# Shaping a Minibinder to a CI Repressor from Acetobacter

The surface that the binder covers on the Acetobacter CI repressor is built from helical segments and their neighbouring loops. It sets positively charged lysines and arginines beside a largely nonpolar patch of proline, leucine and tyrosine. All structures and binding effects described here are computational predictions, with no experimental measurement behind them.

Target sequence: MKEAVVDRAIKLAGGPTELARRLNIKAPSIHSWRKIPPKRVLAVAEITGIAPWELRPDLYPTPKTLTGTLLADPQIQIEGELA

Starting design, a 94-residue minibinder: SHVDYLLVGIRALEAIKAKTKSPESKQLVQEYIDSIKIVRGVNPDMPSSVAANTMIEFVEGFIEDADDLGDEELKADLENLLDDLKALKAANDQ

The two are predicted to dock like this:
Amino acid sequence: MKEAVVDRAIKLAGGPTELARRLNIKAPSIHSWRKIPPKRVLAVAEITGIAPWELRPDLYPTPKTLTGTLLADPQIQIEGELA
Amino acid sequence: SHVDYLLVGIRALEAIKAKTKSPESKQLVQEYIDSIKIVRGVNPDMPSSVAANTMIEFVEGFIEDADDLGDEELKADLENLLDDLKALKAANDQ
Repeated sequence: MKEAVVDRAIKLAGGPTELARRLNIKAPSIHSWRKIPPKRVLAVAEITGIAPWELRPDLYPTPKTLTGTLLADPQIQIEGELA
Repeated sequence: SHVDYLLVGIRALEAIKAKTKSPESKQLVQEYIDSIKIVRGVNPDMPSSVAANTMIEFVEGFIEDADDLGDEELKADLENLLDDLKALKAANDQ
């Protein structure tokens, strides 16, 4: 049983064949999805405009900047660590 | 118990990348590492049970990619990693 957000992502991409083409994978792979696979979340987000924390909230928490983290600490050392 | 399953996966994939010969396969493994690092970085409070299941989900997808690529050595390395992750999870779940 697919999660509702998976069906929404497929519709926004233009159907399972179009999503598969954009992801460079075979369309039957998408048919078996119950959740967005972890390695596909960011690509699906880019294709569909659905935020990663909406696609997989168990993997991507809502960014703290949306909850006011920028007001508390705009520290840029986090950016250096990601590099 | 406190096992950092995403870091375990990253370290294992770094070792797999080092032994991988094909440039195409090396690049794919690096993309796997990068994807896991992003999740680990944005979700530092992920519970160990969720991290274990997440790492297993990642590797299952990587095996499909290796199979599609026809890289049997990479596929075998990833299947061994999957088995090791499941065994580690079983040991830590008691």

The binder faces the target with its second and third helices and the loop between them. Each variant makes one replacement in the binder and is compared with the best design so far.

## 1. Phe58Met

Phe58Met, in the third helix, is superior by the score and is carried forward. Like the phenylalanine ring, the flexible methionine rests against target Pro38 and Lys39. The surroundings change more: target Lys39 gains a salt bridge to binder Glu31 while losing its contacts with binder Phe62 and Asp65. This rearrangement may contribute, but the mixed gains and losses do not single out a cause.

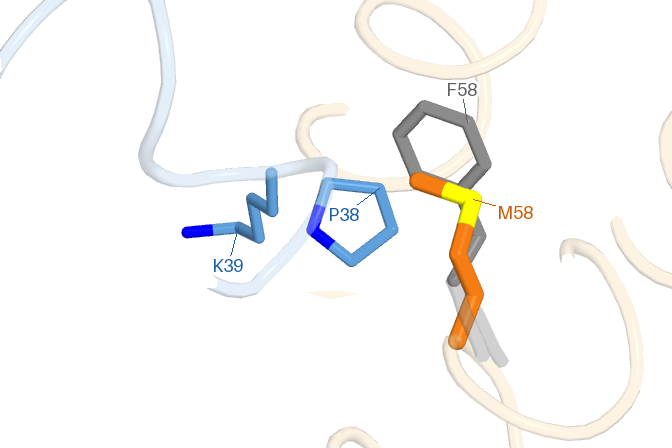
Phe58Met beside target Pro38 and Lys39, with the old side chain gray, the new one orange and target residues blue. Each close-up shows one of several predicted models, with close polar atoms joined by dashes; some don't hold up in repeat predictions, and the text doesn't count them.

## 2. Thr54Tyr

By the score, Thr54Tyr is far inferior and is discarded. Threonine on the third helix fits against target Pro38 and Leu59, whereas the tyrosine variant cannot be placed reliably on the target. A large ring probably exceeds the space between these residues.

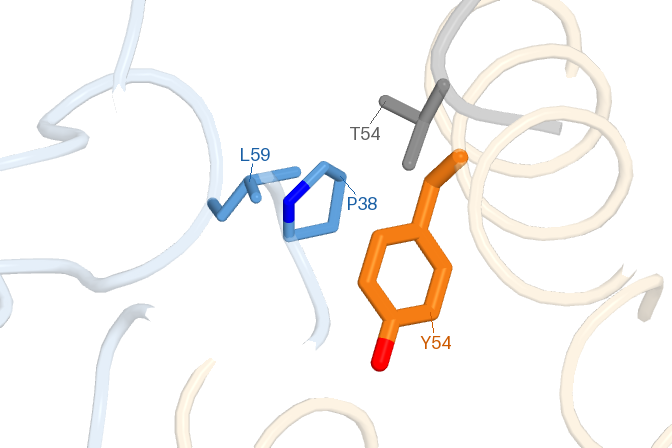
Thr54Tyr with target Pro38 and Leu59.

## 3. Val50Ala

Val50Ala is about level by the score, so valine stays. This third-helix residue only grazes target Asp58, and alanine makes no lasting contact. Trimming so marginal a side chain apparently costs little.

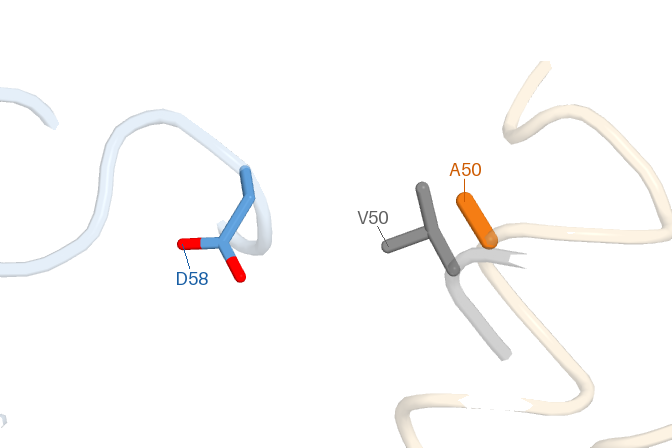
Val50Ala near target Asp58.

## 4. Phe62Ala

Phe62Ala proves far superior by the score and joins Met58 in the best design so far. At this stage, neither side chain at this third-helix position keeps steady contact with the target. However, binder Asp65 recovers its salt bridge to target Lys39, while binder Glu57 comes near the similarly charged target Asp58. Removing the ring may let neighbouring residues settle more favorably, although the contacts do not fully explain so large a gain.

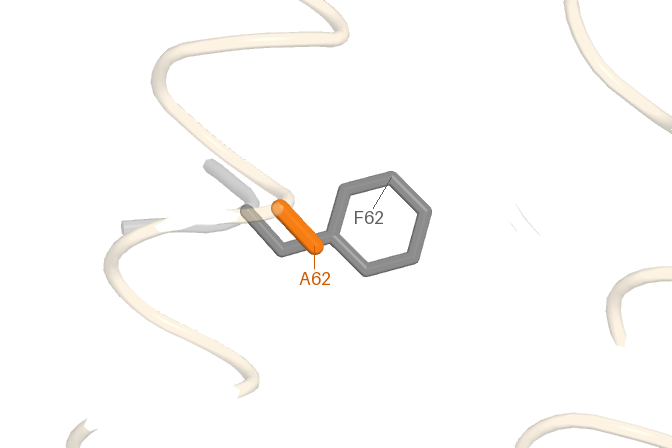
Phe62Ala, with no target residue near enough to be drawn.

## 5. Tyr32Gly

The Tyr32Gly variant is far inferior by the score and is set aside. Tyrosine on the second helix lies against target Lys39, a contact glycine does not maintain. Binder Val39 picks up target Leu59, and binder Met58 touches target Lys39, but these additions do not compensate. The likely costs are the lost packing and glycine's tendency to loosen a helix.

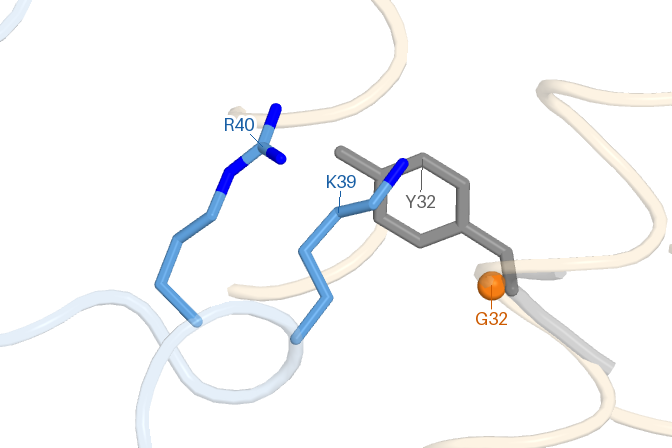
Tyr32Gly alongside target Lys39 and Arg40.

## 6. Asp65Glu

The score is essentially unchanged by Asp65Glu, and aspartate is retained. From the third helix, either acid forms salt bridges with target Lys39 and Arg40. Binder Thr54 also gains contact with target Pro38, without evident benefit. The two basic side chains seem flexible enough to meet a carboxylate at either length.

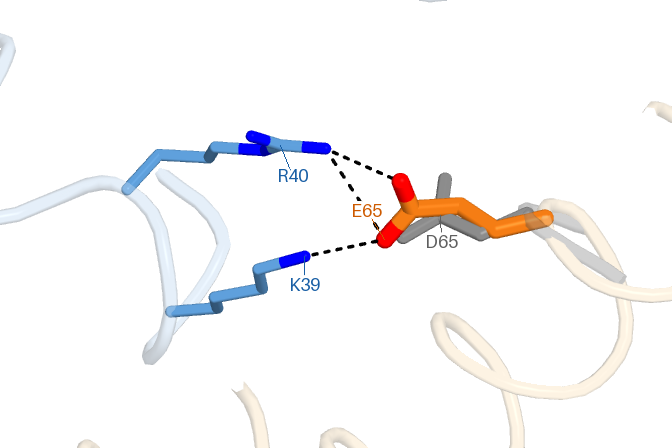
Asp65Glu facing target Lys39 and Arg40.

## 7. Ile38Tyr

With Ile38Tyr, the design is far inferior by the score, so isoleucine remains. It extends from the second helix to make a hydrophobic contact with target Leu42. Tyrosine leaves the binding arrangement uncertain, perhaps because its long, rigid ring and polar tip fit poorly where a compact aliphatic group sits.

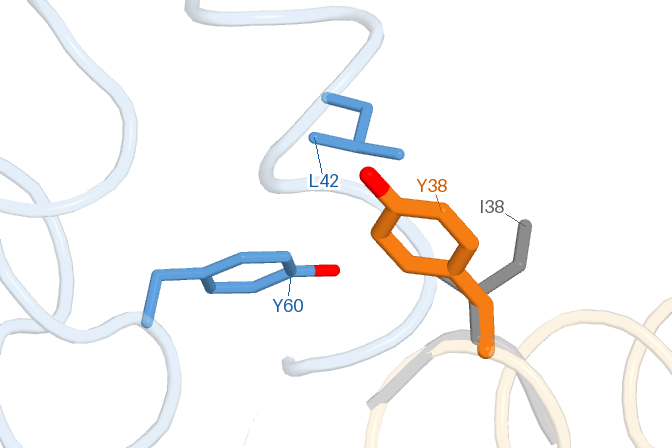
Ile38Tyr, overlaid on the earlier design's pose, with target Leu42 and Tyr60.

## 8. Glu57Phe

Glu57Phe is rejected as far inferior by the score. This third-helix glutamate pairs with target Lys35 and Arg56 and touches Pro38, though it also lies near the target's negative Asp58. No dependable complex is predicted with phenylalanine. Losing the salt bridges and adding bulk probably outweigh any relief from charge repulsion.

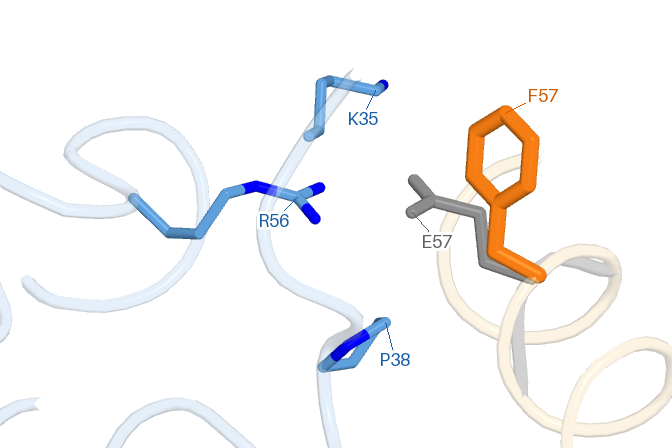
Glu57Phe, superimposed on the earlier pose, among target Lys35, Pro38 and Arg56.

## 9. Asp65Asn

Asp65Asn turns out far inferior by the score and is not kept. Asparagine is about the size of aspartate, but its neutral amide cannot form the salt bridges to target Lys39 and Arg40, and the variant has no well-defined placement. Since glutamate is tolerated here, the comparison points to negative charge as the requirement.

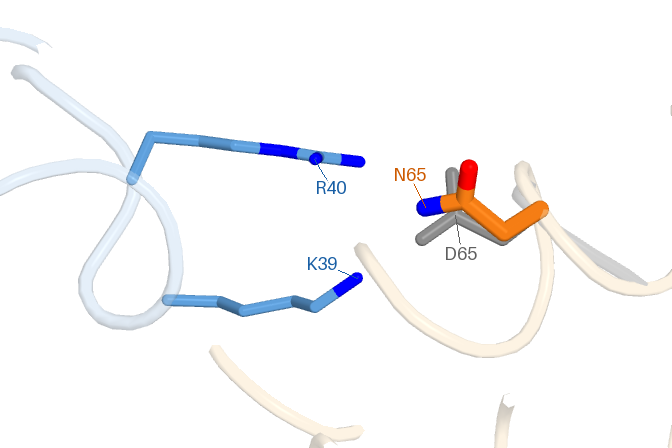
Asp65Asn, placed on the earlier pose, opposite target Lys39 and Arg40.

## 10. Met58Trp

Met58Trp is superior by the score and is adopted alongside Ala62. Methionine at this stage contacts only target Pro38, while tryptophan spans Pro38 and Lys39. Binder Val39 also gains target Leu59, and binder Thr54 gains Pro38. The broad indole plausibly covers the proline ring and the lysine's hydrocarbon stem well. Aromatic character alone is an insufficient explanation, because phenylalanine reaches both residues yet ranks below methionine while Phe62 is present.

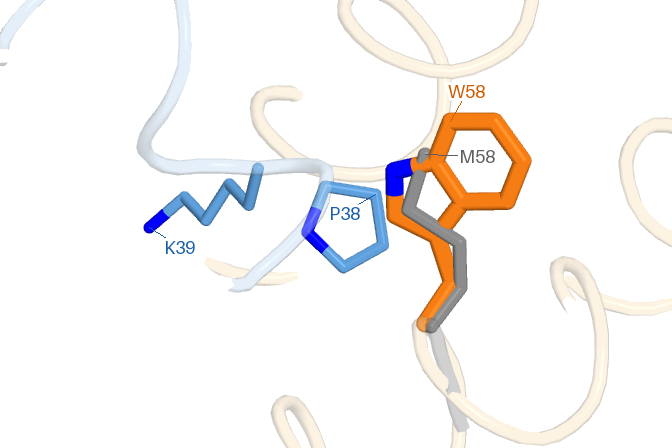
Met58Trp against target Pro38 and Lys39.

## 11. Glu31Leu

By the score, Glu31Leu is far inferior, and glutamate stays. From the second helix, this acid forms a salt bridge with target Lys39. Leucine offers nothing to the lysine's charged tip, which may be why the prediction no longer settles on a convincing complex.

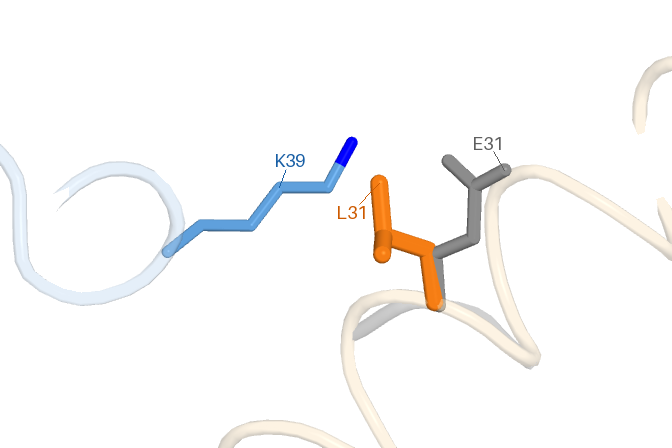
Glu31Leu, overlaid on the earlier pose, near target Lys39.

## 12. Val39Asp

Val39Asp is far inferior by the score and is dropped. The binder's valine, on the second helix, nestles against target Leu59 and Tyr60. With aspartate, the binder's position becomes unreliable. Pressing a charge against these largely nonpolar residues would strip away its water without supplying an opposite charge.

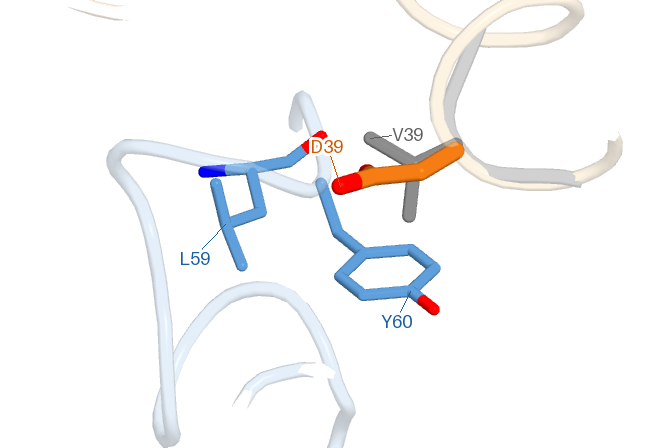
Val39Asp, set on the earlier pose, with target Leu59 and Tyr60.

## 13. Asn43Gln

The Asn43Gln variant is inferior by the score, so asparagine is kept. From the connecting loop, asparagine hydrogen-bonds to the backbone of target Asp58 and Leu59 and packs against Leu59 and Pro61. Glutamine preserves only the Pro61 contact, although binder Val42 now touches that proline too. Backbone groups have little freedom to move, so one extra methylene probably puts the amide out of register.

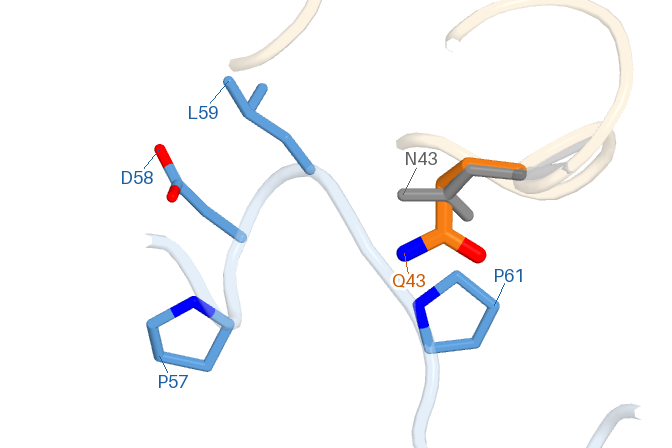
Asn43Gln, with the old binder overlaid on the new pose, beside target Asp58, Leu59 and Pro61.

## 14. Glu64Asn

Glu64Asn is comparable by the score and is not adopted. The third-helix glutamate just brushes target Ser29, and asparagine has no persistent partner. Unlike its neighbour Asp65, this acid makes no salt bridge to the target, which may explain why its charge is dispensable.

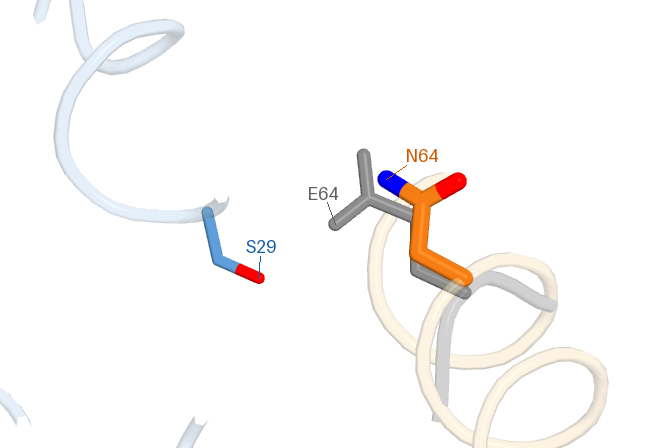
Glu64Asn near target Ser29.

## 15. Thr54Val

Thr54Val leaves the score much as it is, and threonine remains. Valine keeps the contact with target Leu59 but loses Pro38, while binder Glu31 and Trp58 add packing against target Lys39 and Leu59, respectively. Threonine and valine share a small, branched shape. Together with the tyrosine result, this suggests that size matters more here than the hydroxyl group.

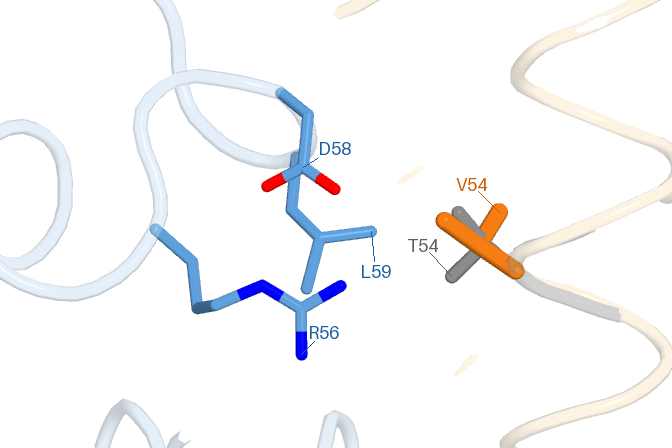
Thr54Val, with the old binder superimposed on the new pose, near target Arg56, Asp58 and Leu59.

## 16. Asn43Tyr

Asn43Tyr is far inferior by the score and goes no further. The ring replaces the short amide that bonds to the backbone of target Asp58 and Leu59, and no trustworthy arrangement emerges. As with glutamine, a longer side chain seems unable to reproduce asparagine's fit, and tyrosine may also crowd the target loop.

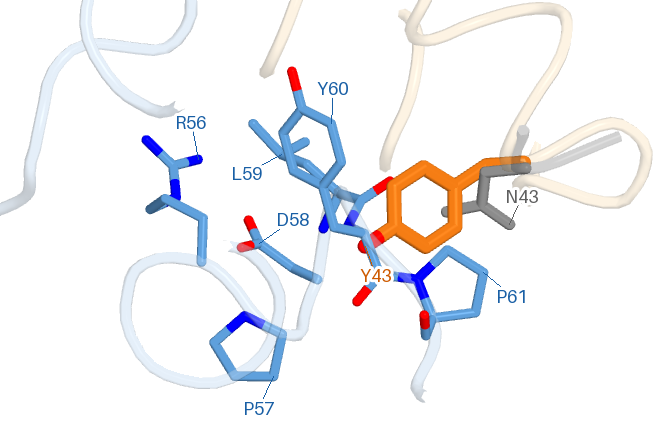
Asn43Tyr, overlaid on the earlier pose, beside the target stretch from Arg56 to Pro61.

## 17. Asp68Trp

Asp68Trp is roughly equivalent by the score, so aspartate is retained. On the third helix, aspartate both packs against target Lys26 and forms a salt bridge with it, whereas tryptophan keeps only the packing. Either this ion pair contributes little, or contact with the indole makes up for its loss.

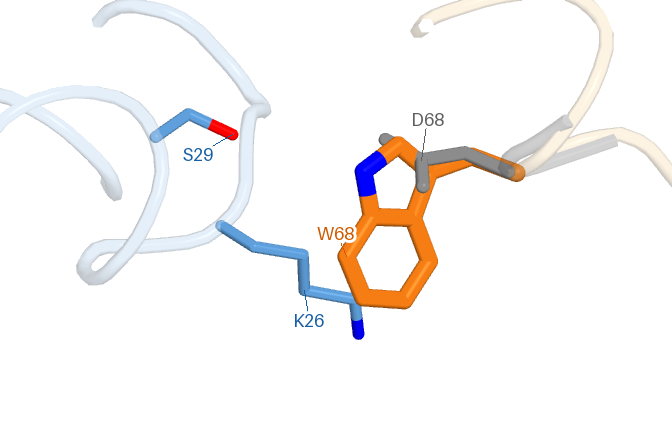
Asp68Trp with target Lys26 and Ser29.

## 18. Val42Ile

The score hardly distinguishes Val42Ile from the best design so far, and valine stays. Both side chains reach from the second helix to target Tyr60, and isoleucine also touches Pro61. The site appears to have room for the extra carbon, but the added contact brings no clear gain in predicted binding.

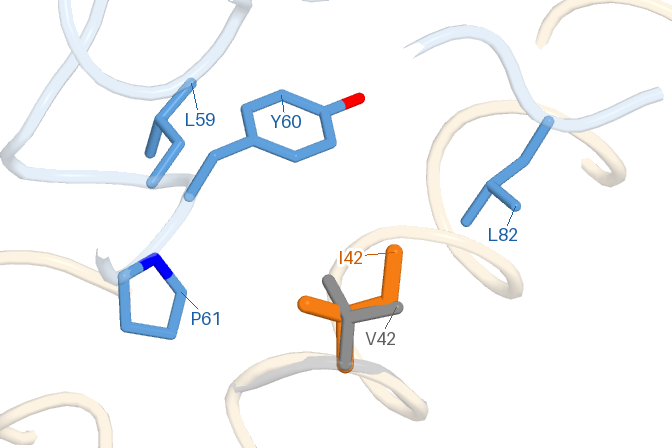
Val42Ile near target Leu59, Tyr60, Pro61 and Leu82.

## 19. Glu31Tyr

Glu31Tyr is far inferior by the score and is discarded. It removes the carboxylate that pairs with target Lys39, and the binder's placement becomes doubtful. Aromatic rings can interact favorably with lysine, but tyrosine, like leucine, fails to stand in for glutamate here. The shared loss of charge is the simplest interpretation.

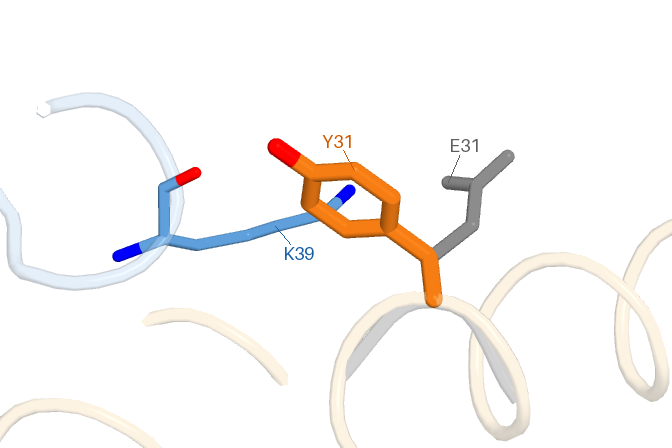
Glu31Tyr, superimposed on the earlier pose, near target Lys39.

## What this target wants from a binder

The best design overall is variant 10, which differs from the start by Phe58Trp and Phe62Ala. It is far superior to the starting design by the score, and its interface is predicted with confidence.

Final sequence: SHVDYLLVGIRALEAIKAKTKSPESKQLVQEYIDSIKIVRGVNPDMPSSVAANTMIEWVEGAIEDADDLGDEELKADLENLLDDLKALKAANDQ

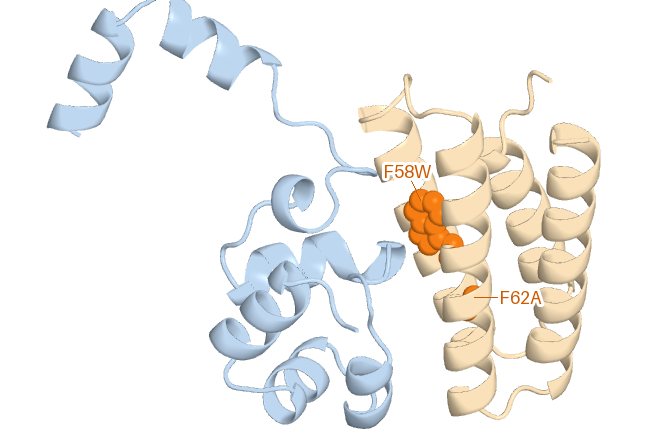
The whole final complex, with the target pale blue, the binder pale orange and the side chains that differ from the start as orange spheres.

The predictions favor acidic side chains opposite the target's basic cluster. Binder Glu31 pairs with target Lys39, Glu57 with Lys35 and Arg56, and either aspartate or glutamate at binder position 65 with Lys39 and Arg40. Every neutral replacement tried at these three positions is heavily penalized. Target Lys39 also receives packing from binder Tyr32, Ser35 and Trp58, the last of which covers Pro38 as well. Nearby, alanine is preferred to phenylalanine at binder position 62.

On the nonpolar patch, the predictions favor compact side chains: binder Ile38 against target Leu42, Val39 against Leu59 and Tyr60, valine or isoleucine at 42 against Tyr60, and threonine or valine at 54 against Leu59. Binder Met46 also contacts Leu59 but is untested. Binder Asn43 supplies a short amide suited to the backbone of target Asp58 and Leu59, while positions 50, 64 and 68 tolerate the replacements tried.

To preserve predicted binding, avoid neutralizing the three key acids, placing a negative charge at binder position 39, reducing Tyr32 to glycine, lengthening Asn43, or putting a bulky ring at position 38 or 54.